Nanobody substitutions against Bacillus cereus group lactoylglutathione lyase

The target was lactoylglutathione lyase from the Bacillus cereus group, possibly a single domain of it, with this sequence: MKVFRLELFVEDLKKSADFYKDLLGFEITKHKSTAISLQYTNLSLLLTKESTWKTDHYFKKMNKSSKGKGVEFILQPKNFDSLYHHIKKSGYQLESELTLQSWGSNDFRIIDPDGYYWRIST

The starting binder was a 117-residue nanobody: QVQLQESGGGLVQPGGSLRLSCAASGSSITSYIMGWYRQAPGKQRELVAAINSVGQTTYADSVKGRFTISRDNAKNTVYLQMNSLKPEDTAVYYCTALSNYSGERYWGQGTQVTVSS

A model of the two together, with the target as the first chain:
């Protein structure tokens, strides 16, 4: 039984899908003209083109810089070291470099093309 | 799967020093976050110190400046140098390894440190 799915509204569907697929290691499971479904183990992600919002859509009034404010997404990848080195090799800018946190875990921070904030953690 | 064996605990007077060792077997520790937790009677287990594979360290506020964590990957061993010991440092100290690969955390059996006059 699936209880949760994350939907992110994005400006450029291909750019966002490339970020999650090529940098973070998500797998594309369905591809539509206005939406792409991705999976990472038990996490289901839906990317939806924000241009599909109708005039009275709740998110239509949102300032673009407000995307994801107040929310931090946390990914615990299958192989943290491999992912970190992959992203460093790609040249994609990290929001925060590898840091050993006071609670004893490694993490780094990365922002997707629309401003959605991710903490990649051990 | 890594196995951890602590040593170096014991009874020491306030102001004294001890050096704890944690010998690892079954896997190399080079890719692990290594650390020490402690648990006093009736209290929750707390992080004392940790060191990651690139040498970054973190310490609990209560031990900063007095304790030093280090690792020797060639000997597959982690150390905790404890100086200026206080009665409130009395606890069972546990070595821990957190895999950067699987995210799994492994624990030793613990070693008793008692600081008393």
């Amino acid at each position: 039984m699936k209880v949760f799915r994350l939907e992110l509204f994005v400006e450029d569907l291909k750019k966002s899908a490339d970020f999650y697929k090529d940098l973070l290691g998500f797998e594309i499971t369905k591809h539509k003209s206005t939406a792409i479904s991705l999976q990472y183990t038990n996490l289901s992600l839906l990317l939806t083109k924000e241009s599909t919002w109708k005039t009275d859509h709740y998110f239509k009034k949102m300032n673009k810089s407000s995307k994801g404010k107040g929310v931090e997404f946390i990914l615990q990848p299958k192989n943290f070291d491999s992912l970190y080195h992959h992203i460093k090799k790609s040249g994609y800018q990290l929001e925060s470099e590898l840091t050993l946190q006071s609670w004893g875990s490694n993490d780094f921070r990365i922002i997707d093309p629309d401003g959605y904030y991710w903490r990649i953690s051990t | 799967q890594v196995q951890l064996q602590e040593s170096g605990g014991g009874l020491v007077q306030p102001g004294g020093s001890l050096r704890l060792s944690c010998a690892a077997s079954g896997s190399s520790i080079t890719s692990y976050i290594m650390g020490w937790y402690r648990q006093a009677p009736g209290k929750q287990r707390e992080l004392v110190a940790a060191i990651n594979s690139v040498g970054q360290t973190t310490y609990a506020d209560s031990v900063k400046g007095r304790f030093t964590i280090s690792r020797d990957n060639a000997k597959n061993t982690v150390y905790l140098q404890m100086n200026s010991l206080k009665p409130e440092d009395t606890a069972v100290y546990y070595c821990t390894a957190l895999s950067n690969y699987s995210g799994e955390r492994y624990w030793g059996q613990g070693t008793q440190v008692t600081v008393s006059s």

Numbering runs sequentially along each chain. The modelled site comprised target P77 to D81, where a loop enters a helix, the strand and loop residues L98 to N106, and the C-terminal T122. Every structure here, and every gain, loss or lack of change, was a computational estimate rather than a measurement. Each mutant was made from, and compared with, the best nanobody so far, called the template.

1. The first substitution was N to V at position 52, in CDR2. The starting nanobody could not be placed reliably on the target, so its asparagine had no assignable partners. Given this substitution, the model expected diminished binding. The mutant's placement was equally uncertain, leaving no contacts to explain the loss, and the starting sequence remained the template.

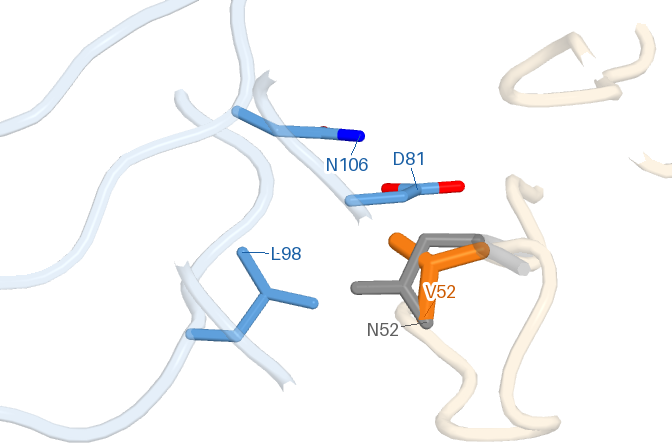
N to V at position 52, with the old binder laid onto the new pose, the old side chain gray, the new one orange, and target D81, L98 and N106 blue. The close-ups each come from a single predicted structure, whose polar contacts are dashed; the text follows the consensus of the predictions, so the two can differ.

2. L to M at position 98 changed a CDR3 residue that likewise had no defined partners. In this mutant, predicted recognition of the target was better, and it became the template. The nanobody now had a credible pose, with its methionine grazing target G104, S105 and T122. A flexible, unbranched chain may have fitted against these small residues more easily, although such light contact explained little.

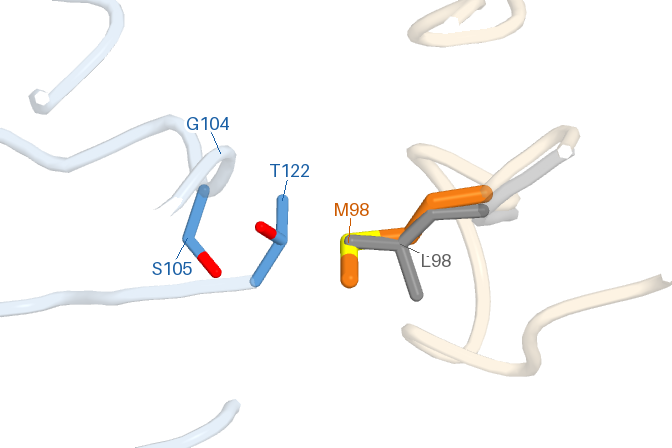
L to M at position 98, beside target G104, S105 and T122.

3. Q to Y at position 56 was combined with N to I at position 100. The glutamine had hydrogen-bonded to the backbone of target L98 and L100. The asparagine had made main-chain hydrogen bonds with target F80 and D81, rested against D81 and hydrogen-bonded to N106. Applied to the template, the pair was predicted to disfavor binding strongly. No reliable pose remained. Losing amides that served polar partners was a plausible cause, but neither substitution could be blamed individually.

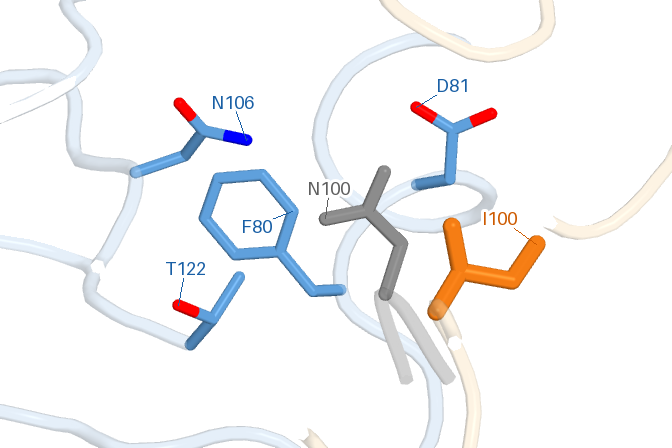
N to I at position 100, with target F80, D81, N106 and T122.

4. I to L at position 33, in CDR1, came with T to N at position 58, in CDR2. The isoleucine had lain against target S105 and N106, and the threonine against target L100 and S102. Together the substitutions made computed binding weaker. The complex became too uncertain to read, though altered shape at 33 or added polarity at 58 could have loosened the packing.

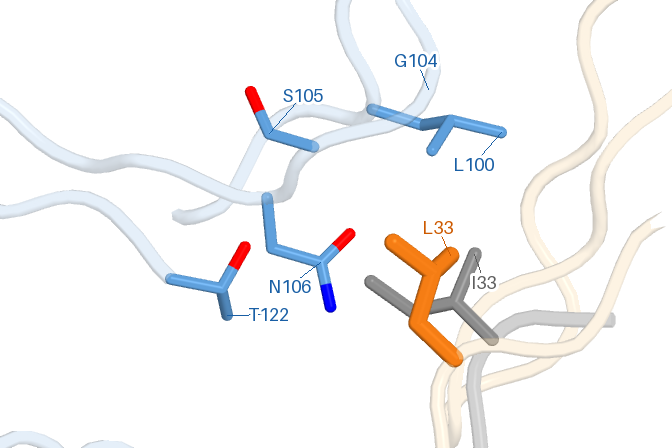
I to L at position 33, with target L100, G104, S105, N106 and T122.

5. Y to F at position 101 removed the hydroxyl from a CDR3 residue that leaned on target N79. The model expected essentially unaltered binding, and the template kept its tyrosine. Phenylalanine preserved the packing and added a main-chain hydrogen bond with target F80. The hydroxyl therefore seemed dispensable, and the extra bond brought no evident net benefit.

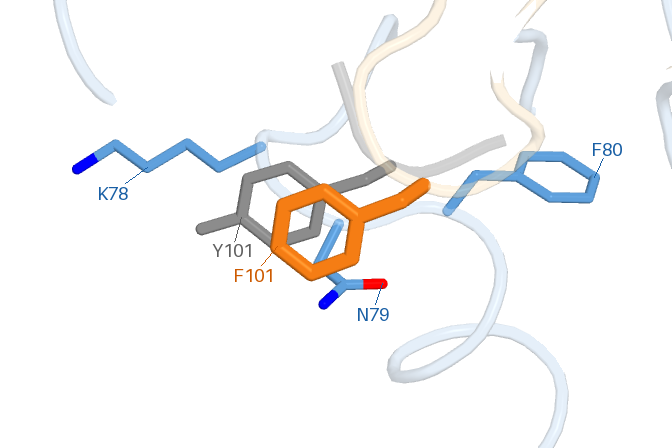
Y to F at position 101, near target K78, N79 and F80.

6. N to V at position 52 was paired with Y to L at position 101. In the template, the asparagine touched target L100 and hydrogen-bonded to target N106, while the tyrosine met target N79. Predicted recognition was much poorer, and the mutant had no dependable placement. Valine's side chain cannot hydrogen-bond, which may have mattered, but the leucine could also have contributed.

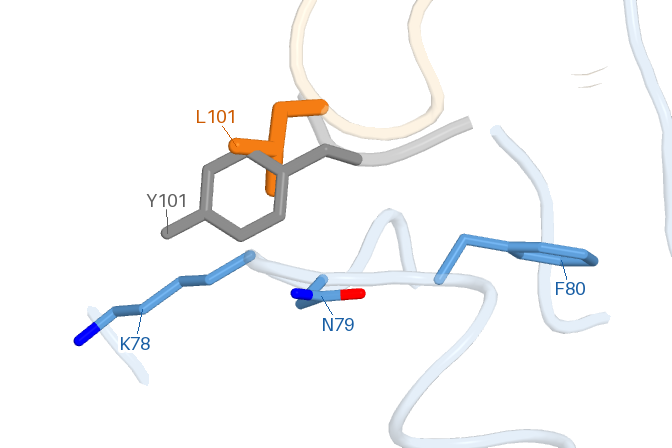
Y to L at position 101, near target K78, N79 and F80.

7. G to T at position 103 added a side chain where CDR3 only brushed target T122. In the model, this disfavored binding and left the pose unresolved. Glycine fits tight spaces and adopts backbone angles that are difficult for threonine, so crowding or loop strain was a reasonable suspicion.

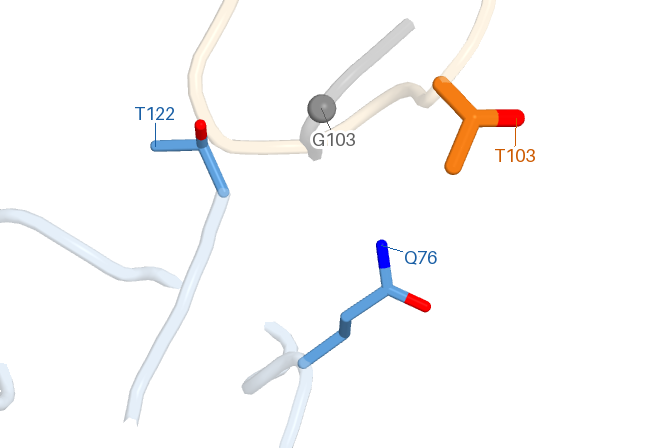
G to T at position 103, with target Q76 and T122.

8. Y to V at position 101 replaced the aromatic residue against target N79 with a small, beta-branched one. This made predicted binding much stronger, and the mutant became the template. Valine retained the packing and formed a main-chain hydrogen bond with target F80, while nanobody M98 settled against target S105. Phenylalanine had made the same hydrogen bond without benefit, so the gain more likely came from valine's compact shape or its preference for an extended backbone.

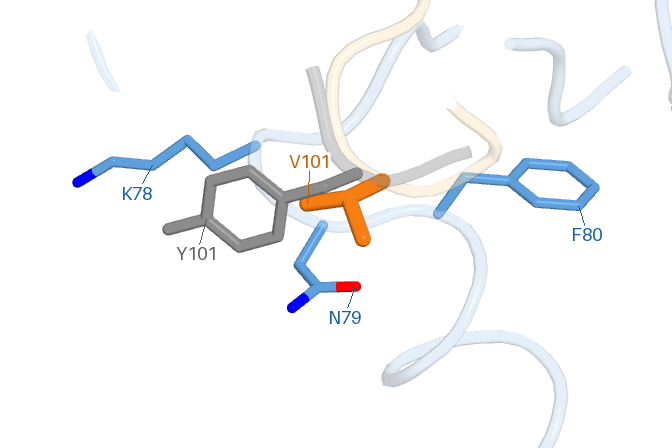
Y to V at position 101, near target K78, N79 and F80.

9. I to L at position 33 was next combined with T to Q at position 58. The isoleucine had still contacted target S105 and N106, and the threonine target L100 and S102. Given both substitutions, the model expected greatly diminished binding. There was no trustworthy pose to inspect. As in mutant 4, two beta-branched residues were lost together, and their effects could not be separated.

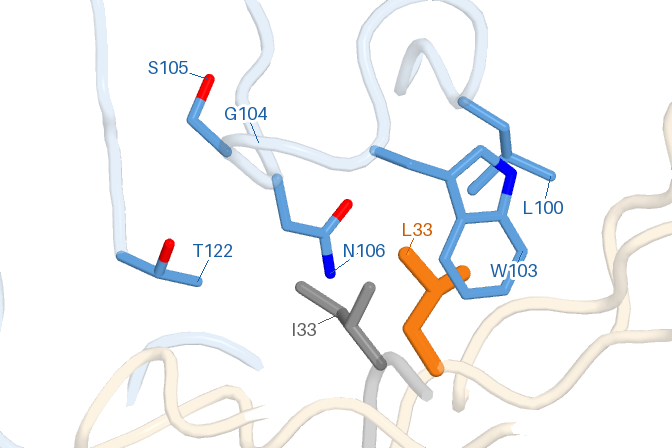
I to L at position 33, with target L100, W103 to N106, and T122.

10. G to L at position 55 accompanied T to V at position 58, both in CDR2. The glycine had no persistent partner, and the threonine sat against target L100 and S102. Predicted recognition was better, and both substitutions entered the template. The leucine found no lasting contact either, while valine kept threonine's partners. Exchanging a hydroxyl for a methyl plausibly suited the nonpolar target L100, although an indirect effect of position 55 on the loop remained possible.

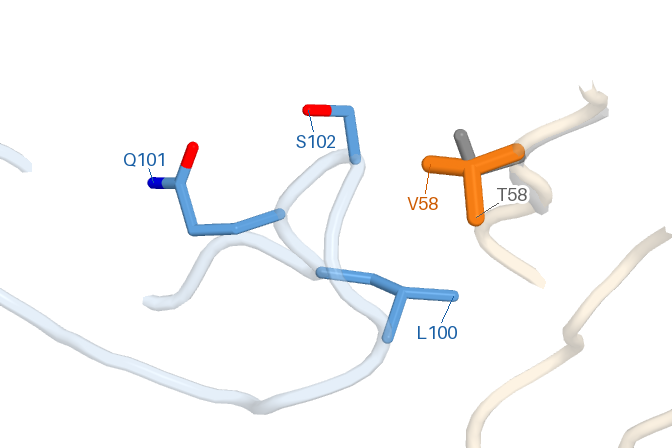
T to V at position 58, beside target L100, Q101 and S102.

11. N to G at position 100 stripped the side chain from a residue that packed against target F80 and hydrogen-bonded to target D81 and N106. Applied to the template, it was predicted to disfavor binding. Only the main-chain hydrogen bond with target D81 survived, suggesting that the asparagine side chain had helped by bridging the two segments of the site.

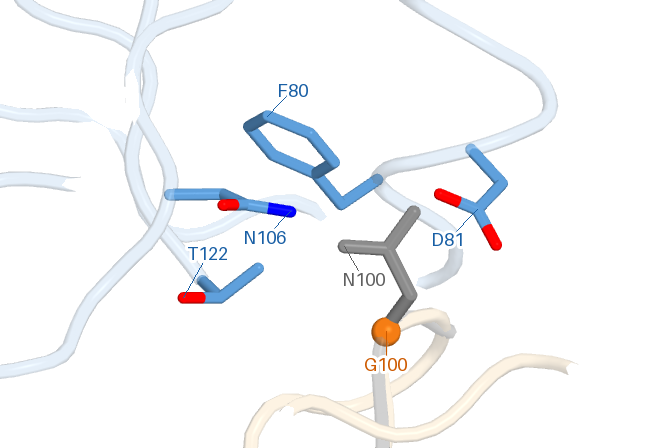
N to G at position 100, with target F80, D81, N106 and T122.

12. N to L at position 52 put a similarly sized hydrocarbon in place of the amide that touched target L100 and hydrogen-bonded to target N106. It made computed binding much weaker, with no convincing pose. Leucine could offer packing but no side-chain hydrogen bond, so this position probably needed its polar group, in keeping with the earlier valine mutants.

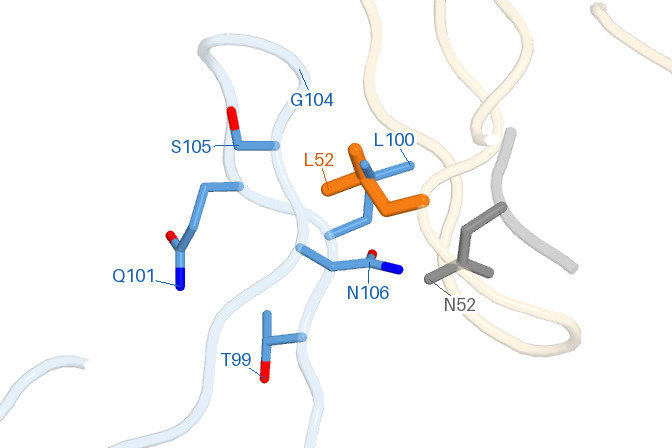
N to L at position 52, with the mutant laid onto the template's pose, near target T99 to Q101 and G104 to N106.

13. V to L at position 101 lengthened the residue that rested on target N79 and bonded to the backbone of target F80. The model expected sharply diminished binding. Yet leucine kept both contacts and added a main-chain hydrogen bond with target N79. Next door, nanobody N100 shifted its packing from target F80 to D81 and gained a main-chain bond with F80. The contacts did not readily explain the loss, though the loop may have sat less favorably without valine.

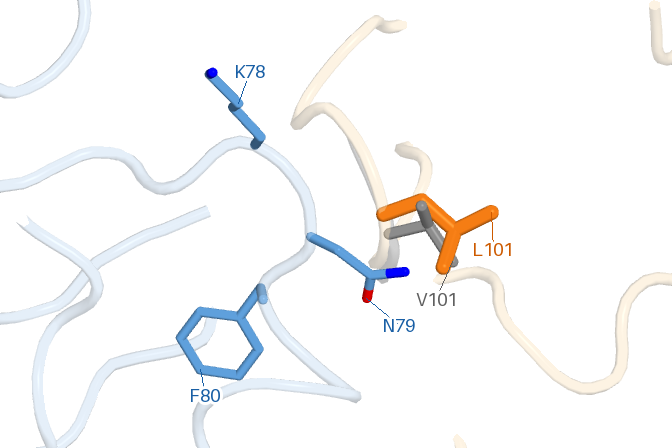
V to L at position 101, near target K78, N79 and F80.

14. M to Y at position 98 introduced a ring where methionine lay against target S105. In this mutant, predicted recognition was far poorer. Tyrosine leaned on target T122 instead, nanobody V101 lost its main-chain bond with target F80, and nanobody N100 rearranged as in mutant 13. The rigid ring apparently could not occupy methionine's place and disturbed the neighboring CDR3 residues.

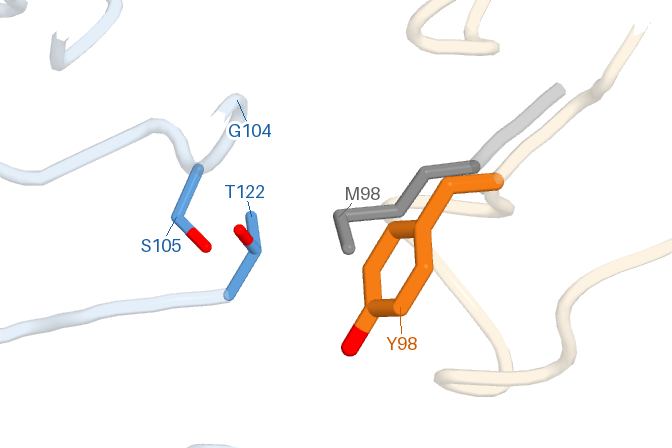
M to Y at position 98, beside target G104, S105 and T122.

15. I to P at position 51, in CDR2, came with S to T at position 102, in CDR3. The old residues had only skimmed target L100 and K78, respectively. The pair heavily disfavored binding in the model, and the nanobody could no longer be placed with confidence. Proline removes a backbone NH and may have distorted the support for nanobody N52, but its effect was not isolated.

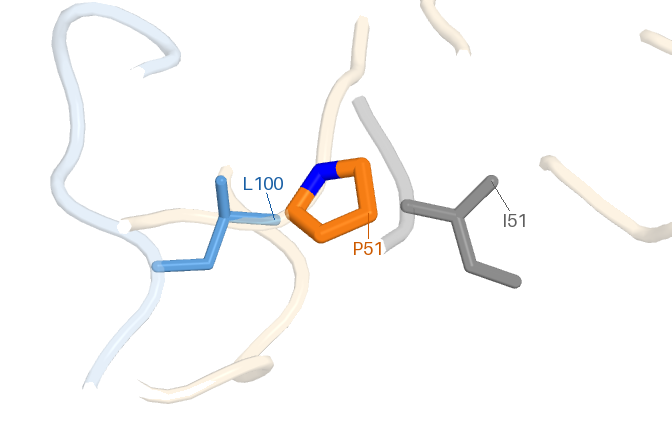
I to P at position 51, with the mutant laid onto the template's pose, near target L100.

16. T to S at position 57 and V to S at position 58 trimmed adjacent CDR2 residues. The threonine had made glancing contact with target L100, and the valine had packed against target L100 and S102. The substitutions made predicted binding much weaker. Both serines still reached target L100, but position 58 lost target S102, and nanobody M98 lost its packing against target S105. Reduced nonpolar bulk or backbone stiffness at either position may have loosened the wider interface.

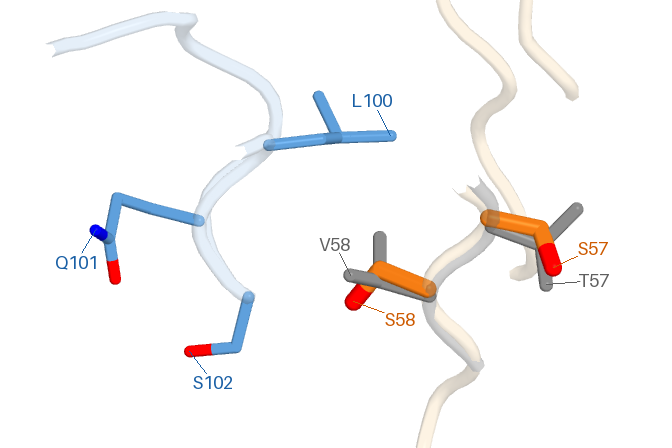
T to S at position 57 and V to S at position 58, beside target L100, Q101 and S102.

17. I to L at position 33 was made alone, moving the branch point of the side chain that contacted target S105 and N106. The model expected greatly diminished binding. Leucine kept target S105 but exchanged N106 for L100. Nanobody N52 gained packing against target N106, nanobody M98 lost its packing against target S105, and nanobody N100 rearranged as in mutant 13. Since the two side chains are isomers, shape was the likely cause.

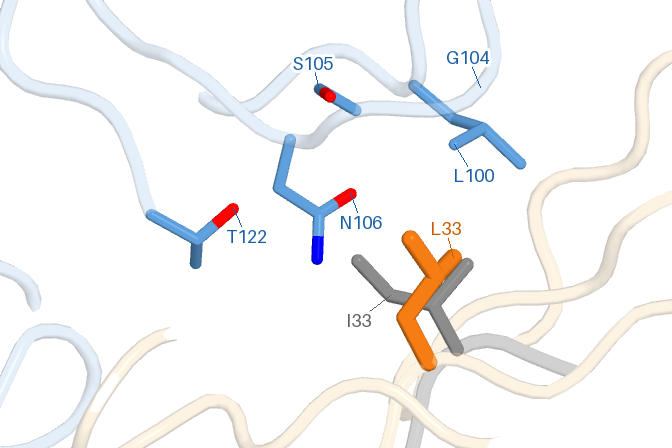
I to L at position 33, with target L100, G104, S105, N106 and T122.

The best design overall was mutant 10, which carried G to L at position 55, T to V at position 58, L to M at position 98 and Y to V at position 101. It had a confidently modelled interface and was predicted to bind far better than the start.

Its sequence was: QVQLQESGGGLVQPGGSLRLSCAASGSSITSYIMGWYRQAPGKQRELVAAINSVLQTVYADSVKGRFTISRDNAKNTVYLQMNSLKPEDTAVYYCTAMSNVSGERYWGQGTQVTVSS

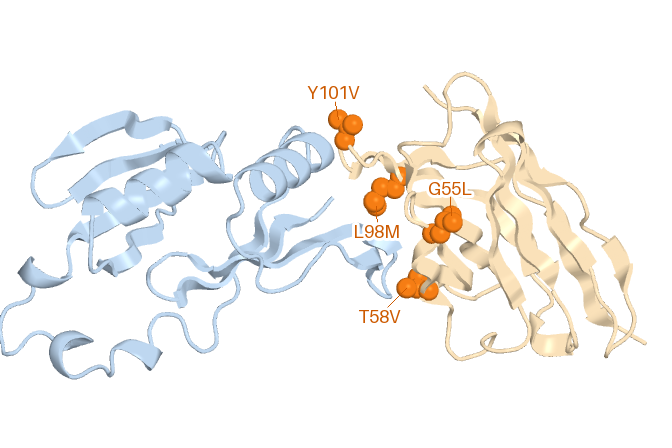
The whole final complex, with the target pale blue, the nanobody pale orange, and side chains that differ from the start as orange spheres.

The predictions favored a binder that held both segments of the site with amides. Nanobody N100 linked target F80 and D81 to target N106, nanobody N52 also hydrogen-bonded to N106, and nanobody Q56, never varied alone, bonded to the backbone of target L98 and L100.

Around these, the model preferred closely fitted nonpolar side chains: isoleucine at 33 against target S105 and N106, flexible methionine at 98 against target S105, and valine at 101 against target N79. Valine at 58, against target L100 and S102, was favored in company with leucine at 55. Nanobody framework L47 rested on target W103 but went untested.

The predictions argued against replacing the asparagines, placing leucine at 33 or 101, introducing tyrosine at 98 or threonine at 103, and trimming 57 and 58 together to serine. At this site, side-chain shape appeared to matter as much as polarity, and an extra backbone hydrogen bond did not by itself signal better predicted binding.